Mutating a minibinder against a Thioalkalivibrio anti-sigma-factor antagonist

The starting design is a 64-residue minibinder that lays two helices against its target, an anti-sigma-factor antagonist from Thioalkalivibrio. Every structure and effect described here comes from computational prediction, not from measurement.

Target sequence: MADARLHATPEGLALSGTLTFATVPGLESRIRALLAGLPARTRVDLGEVTRIDSAGVALLVTLWRRVHEQGGELGFHSIPQGLVPLVELYDLQSVIADSVPAGQTDAA

Starting binder sequence: QLSEDEAQRKFERFFDRIINRLEKDIEGLSPKRRKKKIEDTFDDLLKIALAIADGDDEELAKFA

The two are predicted to dock like this:
């Protein structure tokens, strides 16, 4: 059974489960209800996302855009491996890859 | 009324068509205009997904 959950966190929100066509409409509705309460610098944690498809990508891009439209900044964290190829395929690095999850930071 | 599988396949057809068009539309654009076009396109794709899920054929026709 496809399942997705959304939790508000002090830094923004966390998504878990599947971000797919089946789950995205419900997630979008809940995100819209939380949008005005998000911090100016919002972190979206994807660490418990187990699957993502093209509808999930559309949700994430739109969430990023909506936060920026209200004057905030949004960063995605713990980007799931299933998202990496989609970011590259659709040239979304400037929107989604605020923090690269593949491997460790190179600066250290 | 579409089953969940049929609705997902319908979304995937819209997605493929719109992404192919996006790839052509962004050729030669400045980085700023390219980014905006990508953002607008994925915003449209979310609207399409919601319209398909709701059975809102009038809304969906805007993206035909």
């Amino acid at each position: 059974m496809a399942d997705a959950r959304l939790h508000a966190t002090p830094e923004g929100l966390a998504l878990s489960g599947t971000l797919t066509f089946a789950t995205v409409p419900g997630l979008e509705s809940r995100i819209r209800a939380l949008l005005a309460g998000l911090p100016a610098r919002t972190r979206v944690d994807l660490g418990e996302v187990t699957r993502i498809d093209s509808a999930g990508v559309a949700l994430l891009v739109t969430l990023w855009r909506r936060v920026h439209e209200q004057g905030g900044e949004l960063g995605f964290h713990s980007i799931p491996q299933g998202l990496v190829p989609l970011v590259e395929l659709y040239d979304l690095q400037s929107v989604i890859a605020d923090s690269v999850p593949a491997g460790q930071t190179d600066a250290a | 009324q579409l089953s969940e599988d049929e609705a997902q396949r319908k979304f995937e057809r819209f997605f493929d068509r719109i992404i192919n068009r996006l790839e052509k539309d962004i050729e030669g654009l400045s980085p700023k205009r390219r980014k905006k076009k990508i953002e607008d396109t994925f915003d449209d794709l979310l609207k399409i997904a919601l319209a398909i899920a709701d059975g809102d054929d009038e809304e969906l026709a805007k993206f035909a």

On the binder's first helix, Ala7, Gln8 and Phe11 gather around Phe21 in a target loop, while Phe15 and Ile19 meet target Tyr90. On the second, Phe42 and Leu46 cover a largely nonpolar stretch of target helix from Val57 to Thr62, and Ala49 and Ile52 also reach target Phe21. Salt bridges join binder Arg34 to target Asp91 and binder Asp40 to target Arg65. Each variant is made from the best design so far, called the parent sequence.

Variant 1. The binder bearing E39N is predicted to engage the target less tightly than the parent sequence does. Glu39, on the second helix, rests against target Trp64, whereas Asn39 instead makes a backbone hydrogen bond with target Arg65. The shorter side chain may lack the reach to pack well here, and Glu39 stays.

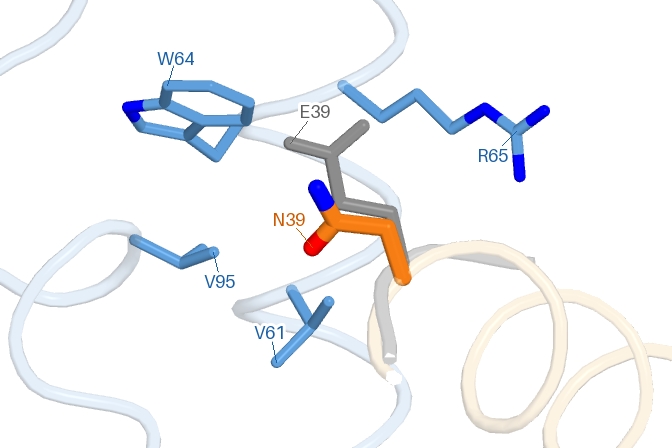
E39N near target Trp64 and Arg65, with the old side chain gray, the new one orange and target residues blue. Throughout, dashed lines are the polar contacts of just the one model drawn; the text counts only contacts that most of the models share.

Variant 2. In terms of predicted binding, F42I is a large step backward from the parent sequence. Binder Phe42 lies against target Val57, Ala58, Val61, Tyr90 and Leu92. With isoleucine the binder cannot be placed reliably, so there are no new contacts to read. A smaller, branched side chain probably cannot span this broad patch.

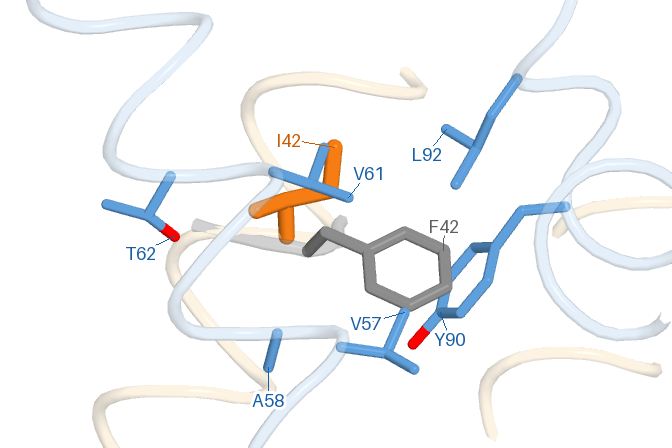
F42I among target Val57, Ala58, Val61, Tyr90 and Leu92.

Variant 3. K35Q: computed binding improves over the parent sequence. On the second helix, Lys35 leans on target Trp64 and Ser94, while Gln35 forms a hydrogen bond to that serine. A neutral amide can either donate to a hydroxyl or accept from it, which may make it the better partner. K35Q is carried forward.

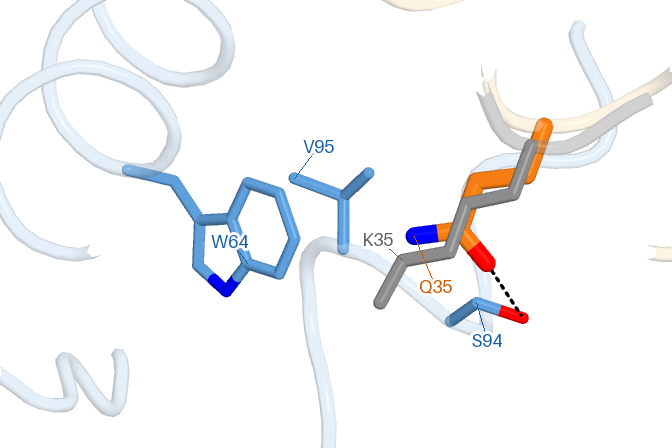
K35Q beside target Trp64, Ser94 and Val95.

Variant 4. The binder bearing F15I+E39L is expected to hold the target about as tightly as the parent sequence does. Binder residue 15 keeps target Ser54 but loses Tyr90, and binder Phe11 leaves that serine. In the current parent, Glu39 touches target Trp64 and forms a salt bridge with Arg65; Leu39 only lies against the arginine. These lost contacts seem dispensable, unless the mutations offset each other. Neither mutation is kept.

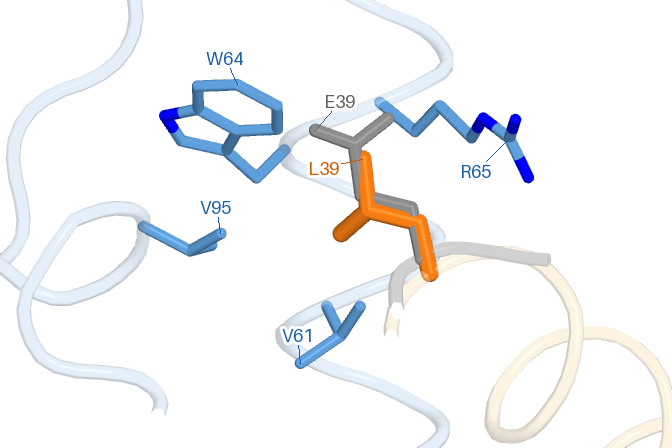
E39L beside target Val61, Trp64 and Arg65.

Variant 5. For modelled binding, E4D is neither a gain nor a loss relative to the parent sequence. Neither acid makes a lasting target contact from this early position on the first helix, which likely explains the indifference. Glu4 remains.

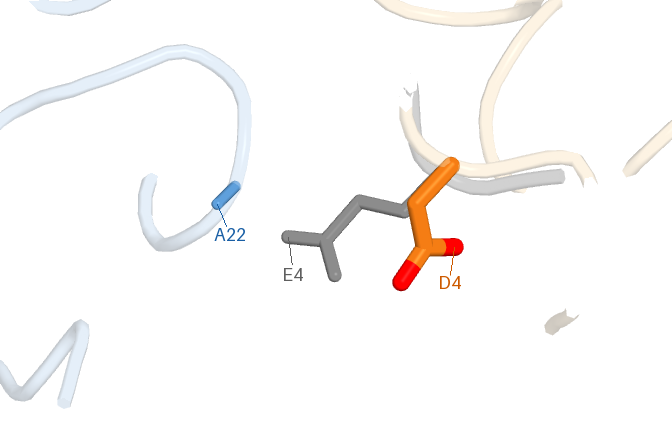
E4D shown with target Ala22.

Variant 6. I38F+L50K: predicted binding deteriorates sharply versus the parent sequence. On the second helix, Ile38 touches target Asp91, and Phe38 extends to Tyr90 and Leu92 as well. Binder Lys50 trades leucine's packing against target Pro25 and Glu28 for a salt bridge to the latter. Meanwhile binder Gln35, Phe42 and Leu46 lose target Ser94, Tyr90 and Leu59, respectively. The new ring may crowd its neighbours, but the blame cannot be assigned to either mutation alone.

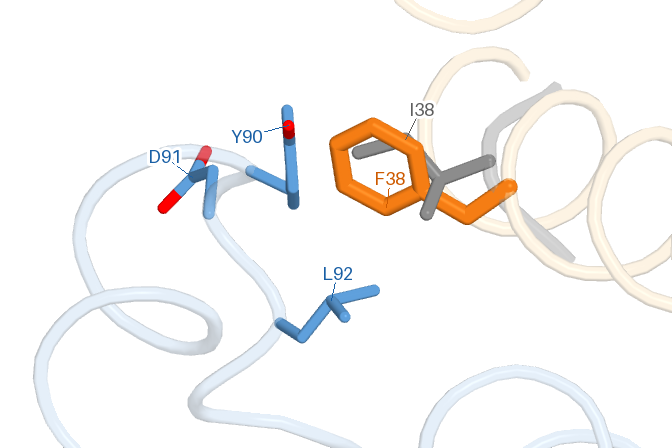
I38F beside target Tyr90, Asp91 and Leu92.

Variant 7. The binder bearing L46E is predicted to engage the target far less tightly than the parent sequence does. Binder Leu46 sits against target Glu28, Leu59 and Thr62, and the variant yields no trustworthy arrangement. Partly burying a carboxylate next to another acid is a plausible cause.

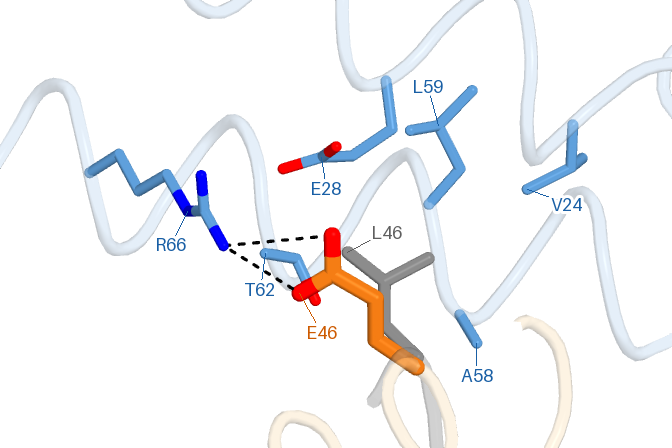
L46E among target Glu28, Leu59 and Thr62.

Variant 8. In terms of computed binding, F42W is an improvement over the parent sequence. Tryptophan retains the phenylalanine's contacts with target Val57, Ala58, Val61, Tyr90 and Leu92, and binder Leu46 now reaches target Ala58 too. The larger ring system probably covers the same hydrophobic patch more fully. F42W is carried forward.

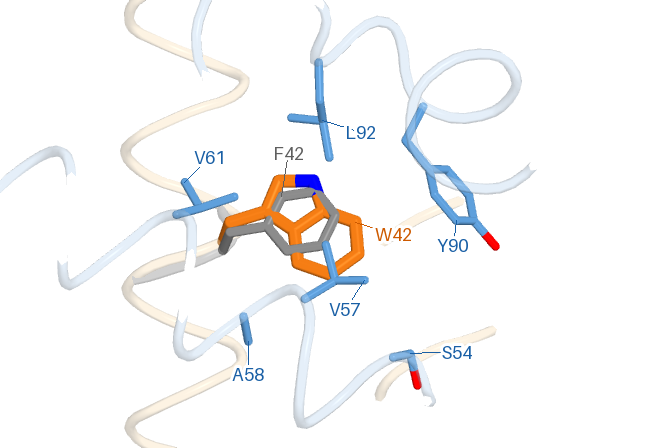
F42W among target Val57, Ala58, Val61, Tyr90 and Leu92.

Variant 9. I52R: modelled binding falls far below that of the parent sequence. Ile52, late in the second helix, presses on target Phe21, but Arg52 finds no stable partner. Contacts on the first helix also shift: Glu12 and Phe15 take over from Ala7 at target Phe21, and Phe11 loses target Ser54 and Ala55. Removing a nonpolar support seems to unsettle the whole cluster.

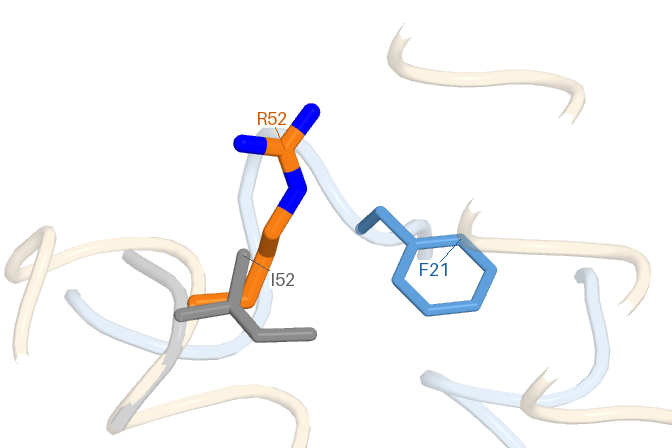
I52R beside target Phe21.

Variant 10. The binder bearing Q35V is expected to hold the target less tightly than the parent sequence does. Valine only grazes target Ser94, where glutamine makes a hydrogen bond, and binder Glu39 loses its packing against target Arg65. This supports the idea that the hydrogen bond is what makes Gln35 useful.

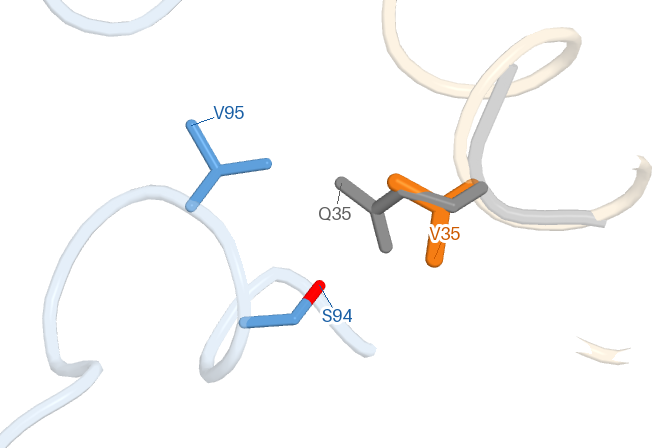
Q35V beside target Ser94 and Val95.

Variant 11. For predicted binding, F11T is a major step backward from the parent sequence. Binder Phe11 spans target Phe21, Ser54 and Ala55, while threonine reaches only Phe21. Binder Phe15 picks up target Phe21 and Ala55 but gives up Tyr90, as though filling the vacancy at the expense of its own site.

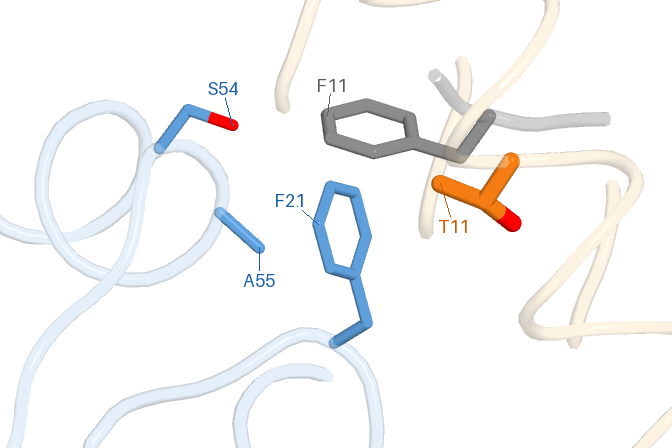
F11T among target Phe21, Ser54 and Ala55.

Variant 12. A49Y: computed binding deteriorates greatly versus the parent sequence. Binder Ala49 simply touches target Phe21. Tyrosine adds a hydrogen bond to that residue's backbone and reaches target Val24 and Pro25, yet binder Ile52 loses target Phe21, and binder Phe11 loses target Ser54 and Ala55. The bulky ring likely wedges apart a close fit, costing more than its new contacts repay.

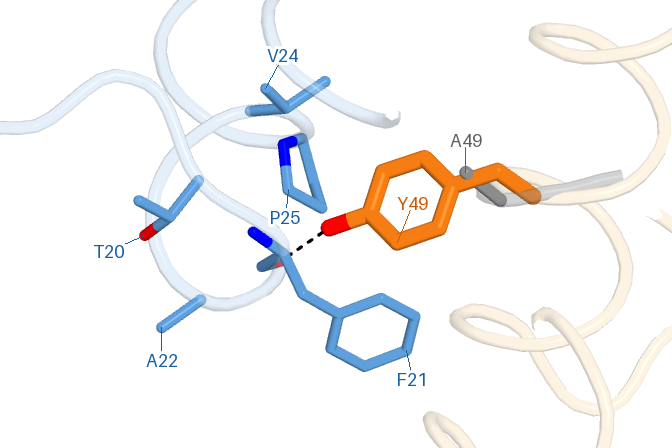
A49Y beside target Phe21, Val24 and Pro25.

Variant 13. The binder bearing Q8K is predicted to engage the target about as tightly as the parent sequence does. Binder Gln8 rests on target Phe21, whereas lysine just brushes Phe21 and Asp53, and binder Leu46 slips off target Ala58. The position appears peripheral enough to accept another long polar residue. Gln8 stays.

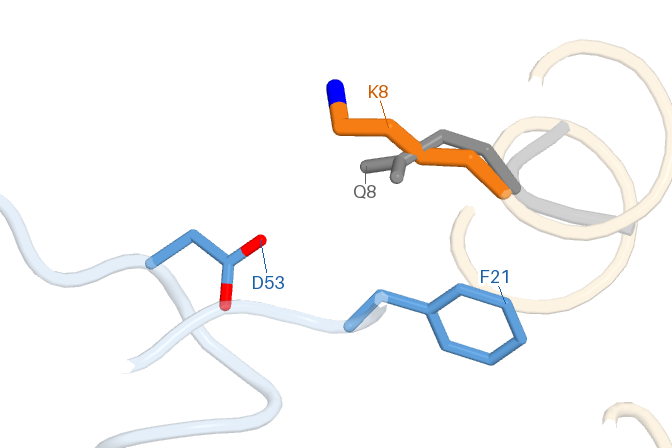
Q8K near target Phe21 and Asp53.

Variant 14. In terms of modelled binding, L45R is a severe setback from the parent sequence. Leu45, on the second helix, makes only glancing contact with target Ala58, yet arginine leaves the binder without a dependable placement. So light a contact does not explain the loss; there may be no room here for a long, charged side chain.

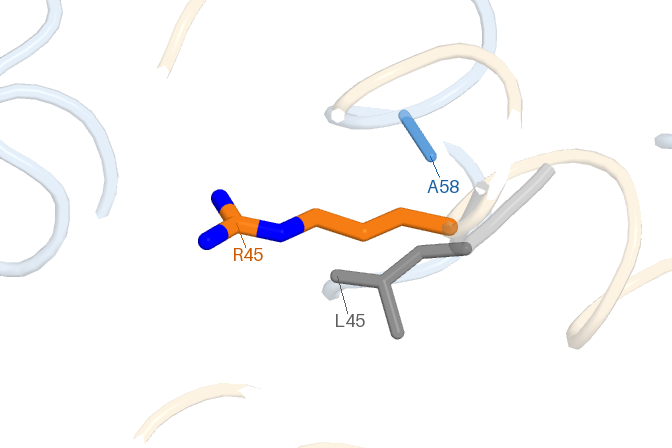
L45R beside target Ala58.

Variant 15. A7K+L45I: predicted binding improves over the parent sequence. Binder Lys7 touches target Phe21 as alanine does, and Ile45 turns leucine's marginal contact with target Ala58 into steady packing, although binder Phe11 loses target Ser54. Either lysine's longer hydrocarbon stem or isoleucine's branching could help, and no variant separates them. Both mutations are carried forward.

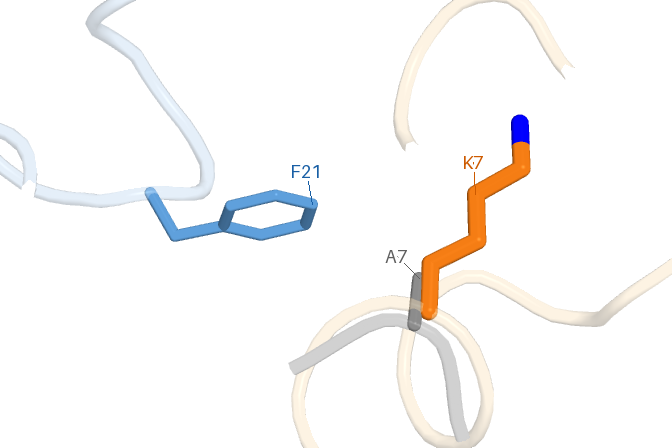
A7K beside target Phe21.

Variant 16. The binder bearing D40Q+W42L is expected to hold the target far less tightly than the parent sequence does. Binder Gln40 cannot keep aspartate's salt bridge to target Arg65, and the bridge from binder Glu39 disappears too. Leu42 retains tryptophan's aliphatic partners but misses target Ser54 and Tyr90. Losing the ring plausibly matters, as with F42I, though the lost charge pairing may also contribute.

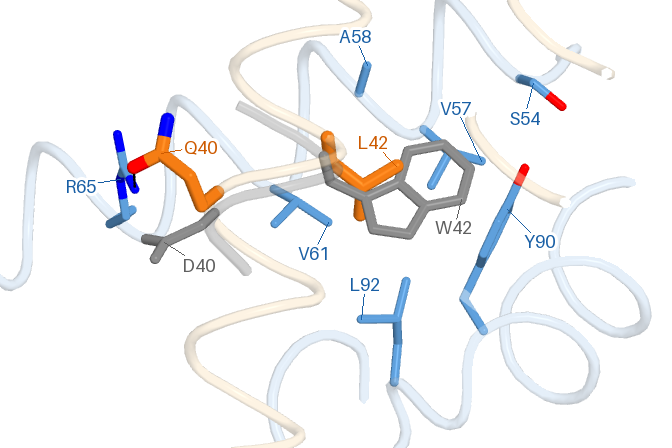
D40Q+W42L with target Ser54, Val61, Arg65 and Tyr90.

Variant 17. For computed binding, F11S is a large step backward from the parent sequence. Serine keeps target Phe21 but not Ala55. Binder Phe15 again leaves target Tyr90, and binder Asp43 loses a hydrogen bond to target Thr62. Together with F11T, this suggests that a small polar residue cannot replace the bridging ring.

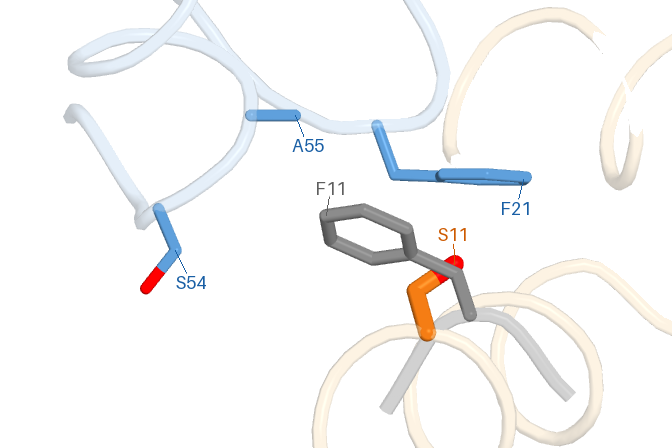
F11S among target Phe21, Ser54 and Ala55.

Variant 18. E39R+I45R: predicted binding deteriorates steeply versus the parent sequence. In the parent, Glu39 pairs with target Arg65 and Ile45 sits on target Ala58; the variant gives no credible complex. Binder Arg39 might repel the target's arginine, but arginine at position 45 is already damaging alone and could account for the result.

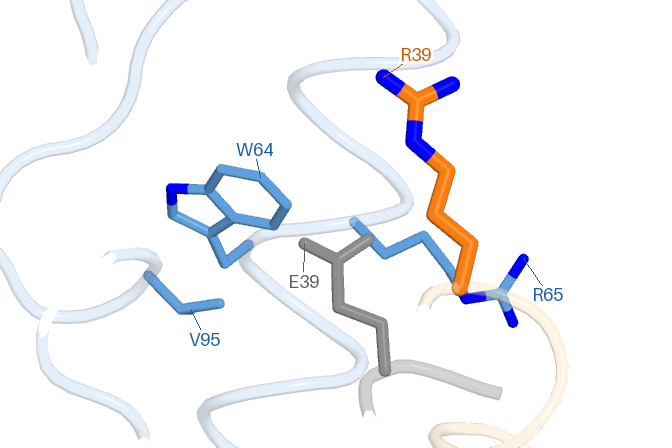
E39R beside target Trp64, Arg65 and Val95.

The best design overall is variant 15, which carries A7K+K35Q+F42W+L45I. Its interface is modelled with confidence, and its predicted binding is far better than that of the starting design.

Final binder sequence: QLSEDEKQRKFERFFDRIINRLEKDIEGLSPKRRQKKIEDTWDDILKIALAIADGDDEELAKFA

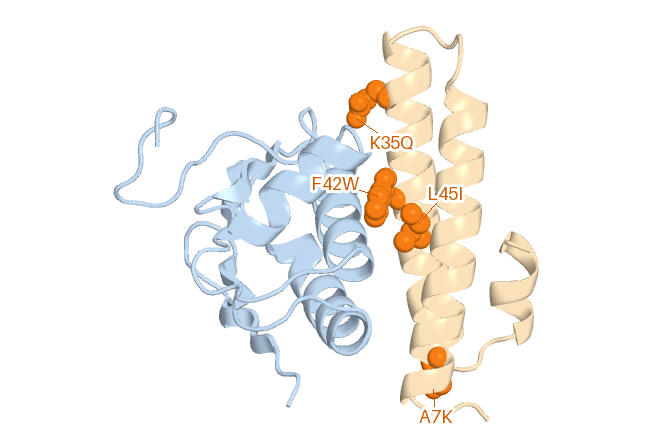
The final complex, with the target pale blue, the binder pale orange and the side chains that differ from the start as orange spheres.

The predictions favor a binder that covers two hydrophobic areas of this target. The patch formed by target Val57, Ala58, Val61, Tyr90 and Leu92 calls for a large aromatic at binder position 42, with tryptophan preferred to phenylalanine, backed by aliphatic residues at 45 and 46. Target Phe21 is best enclosed by a ring at binder position 11, a small residue at 49 and a nonpolar one at 52.

At the rim, the predictions favor binder Gln35 as a hydrogen-bond partner for target Ser94. The best design also keeps binder Glu39, Asp40 and Asp43 around target Arg65, though the charge at 39 may not be essential. Binder positions 4 and 8 tolerate the polar replacements tried. The changes to avoid are arginine at 45 or 52, an acid at 46, smaller side chains at 11 or 42, and bulk at 49, where added contacts come at the expense of established ones.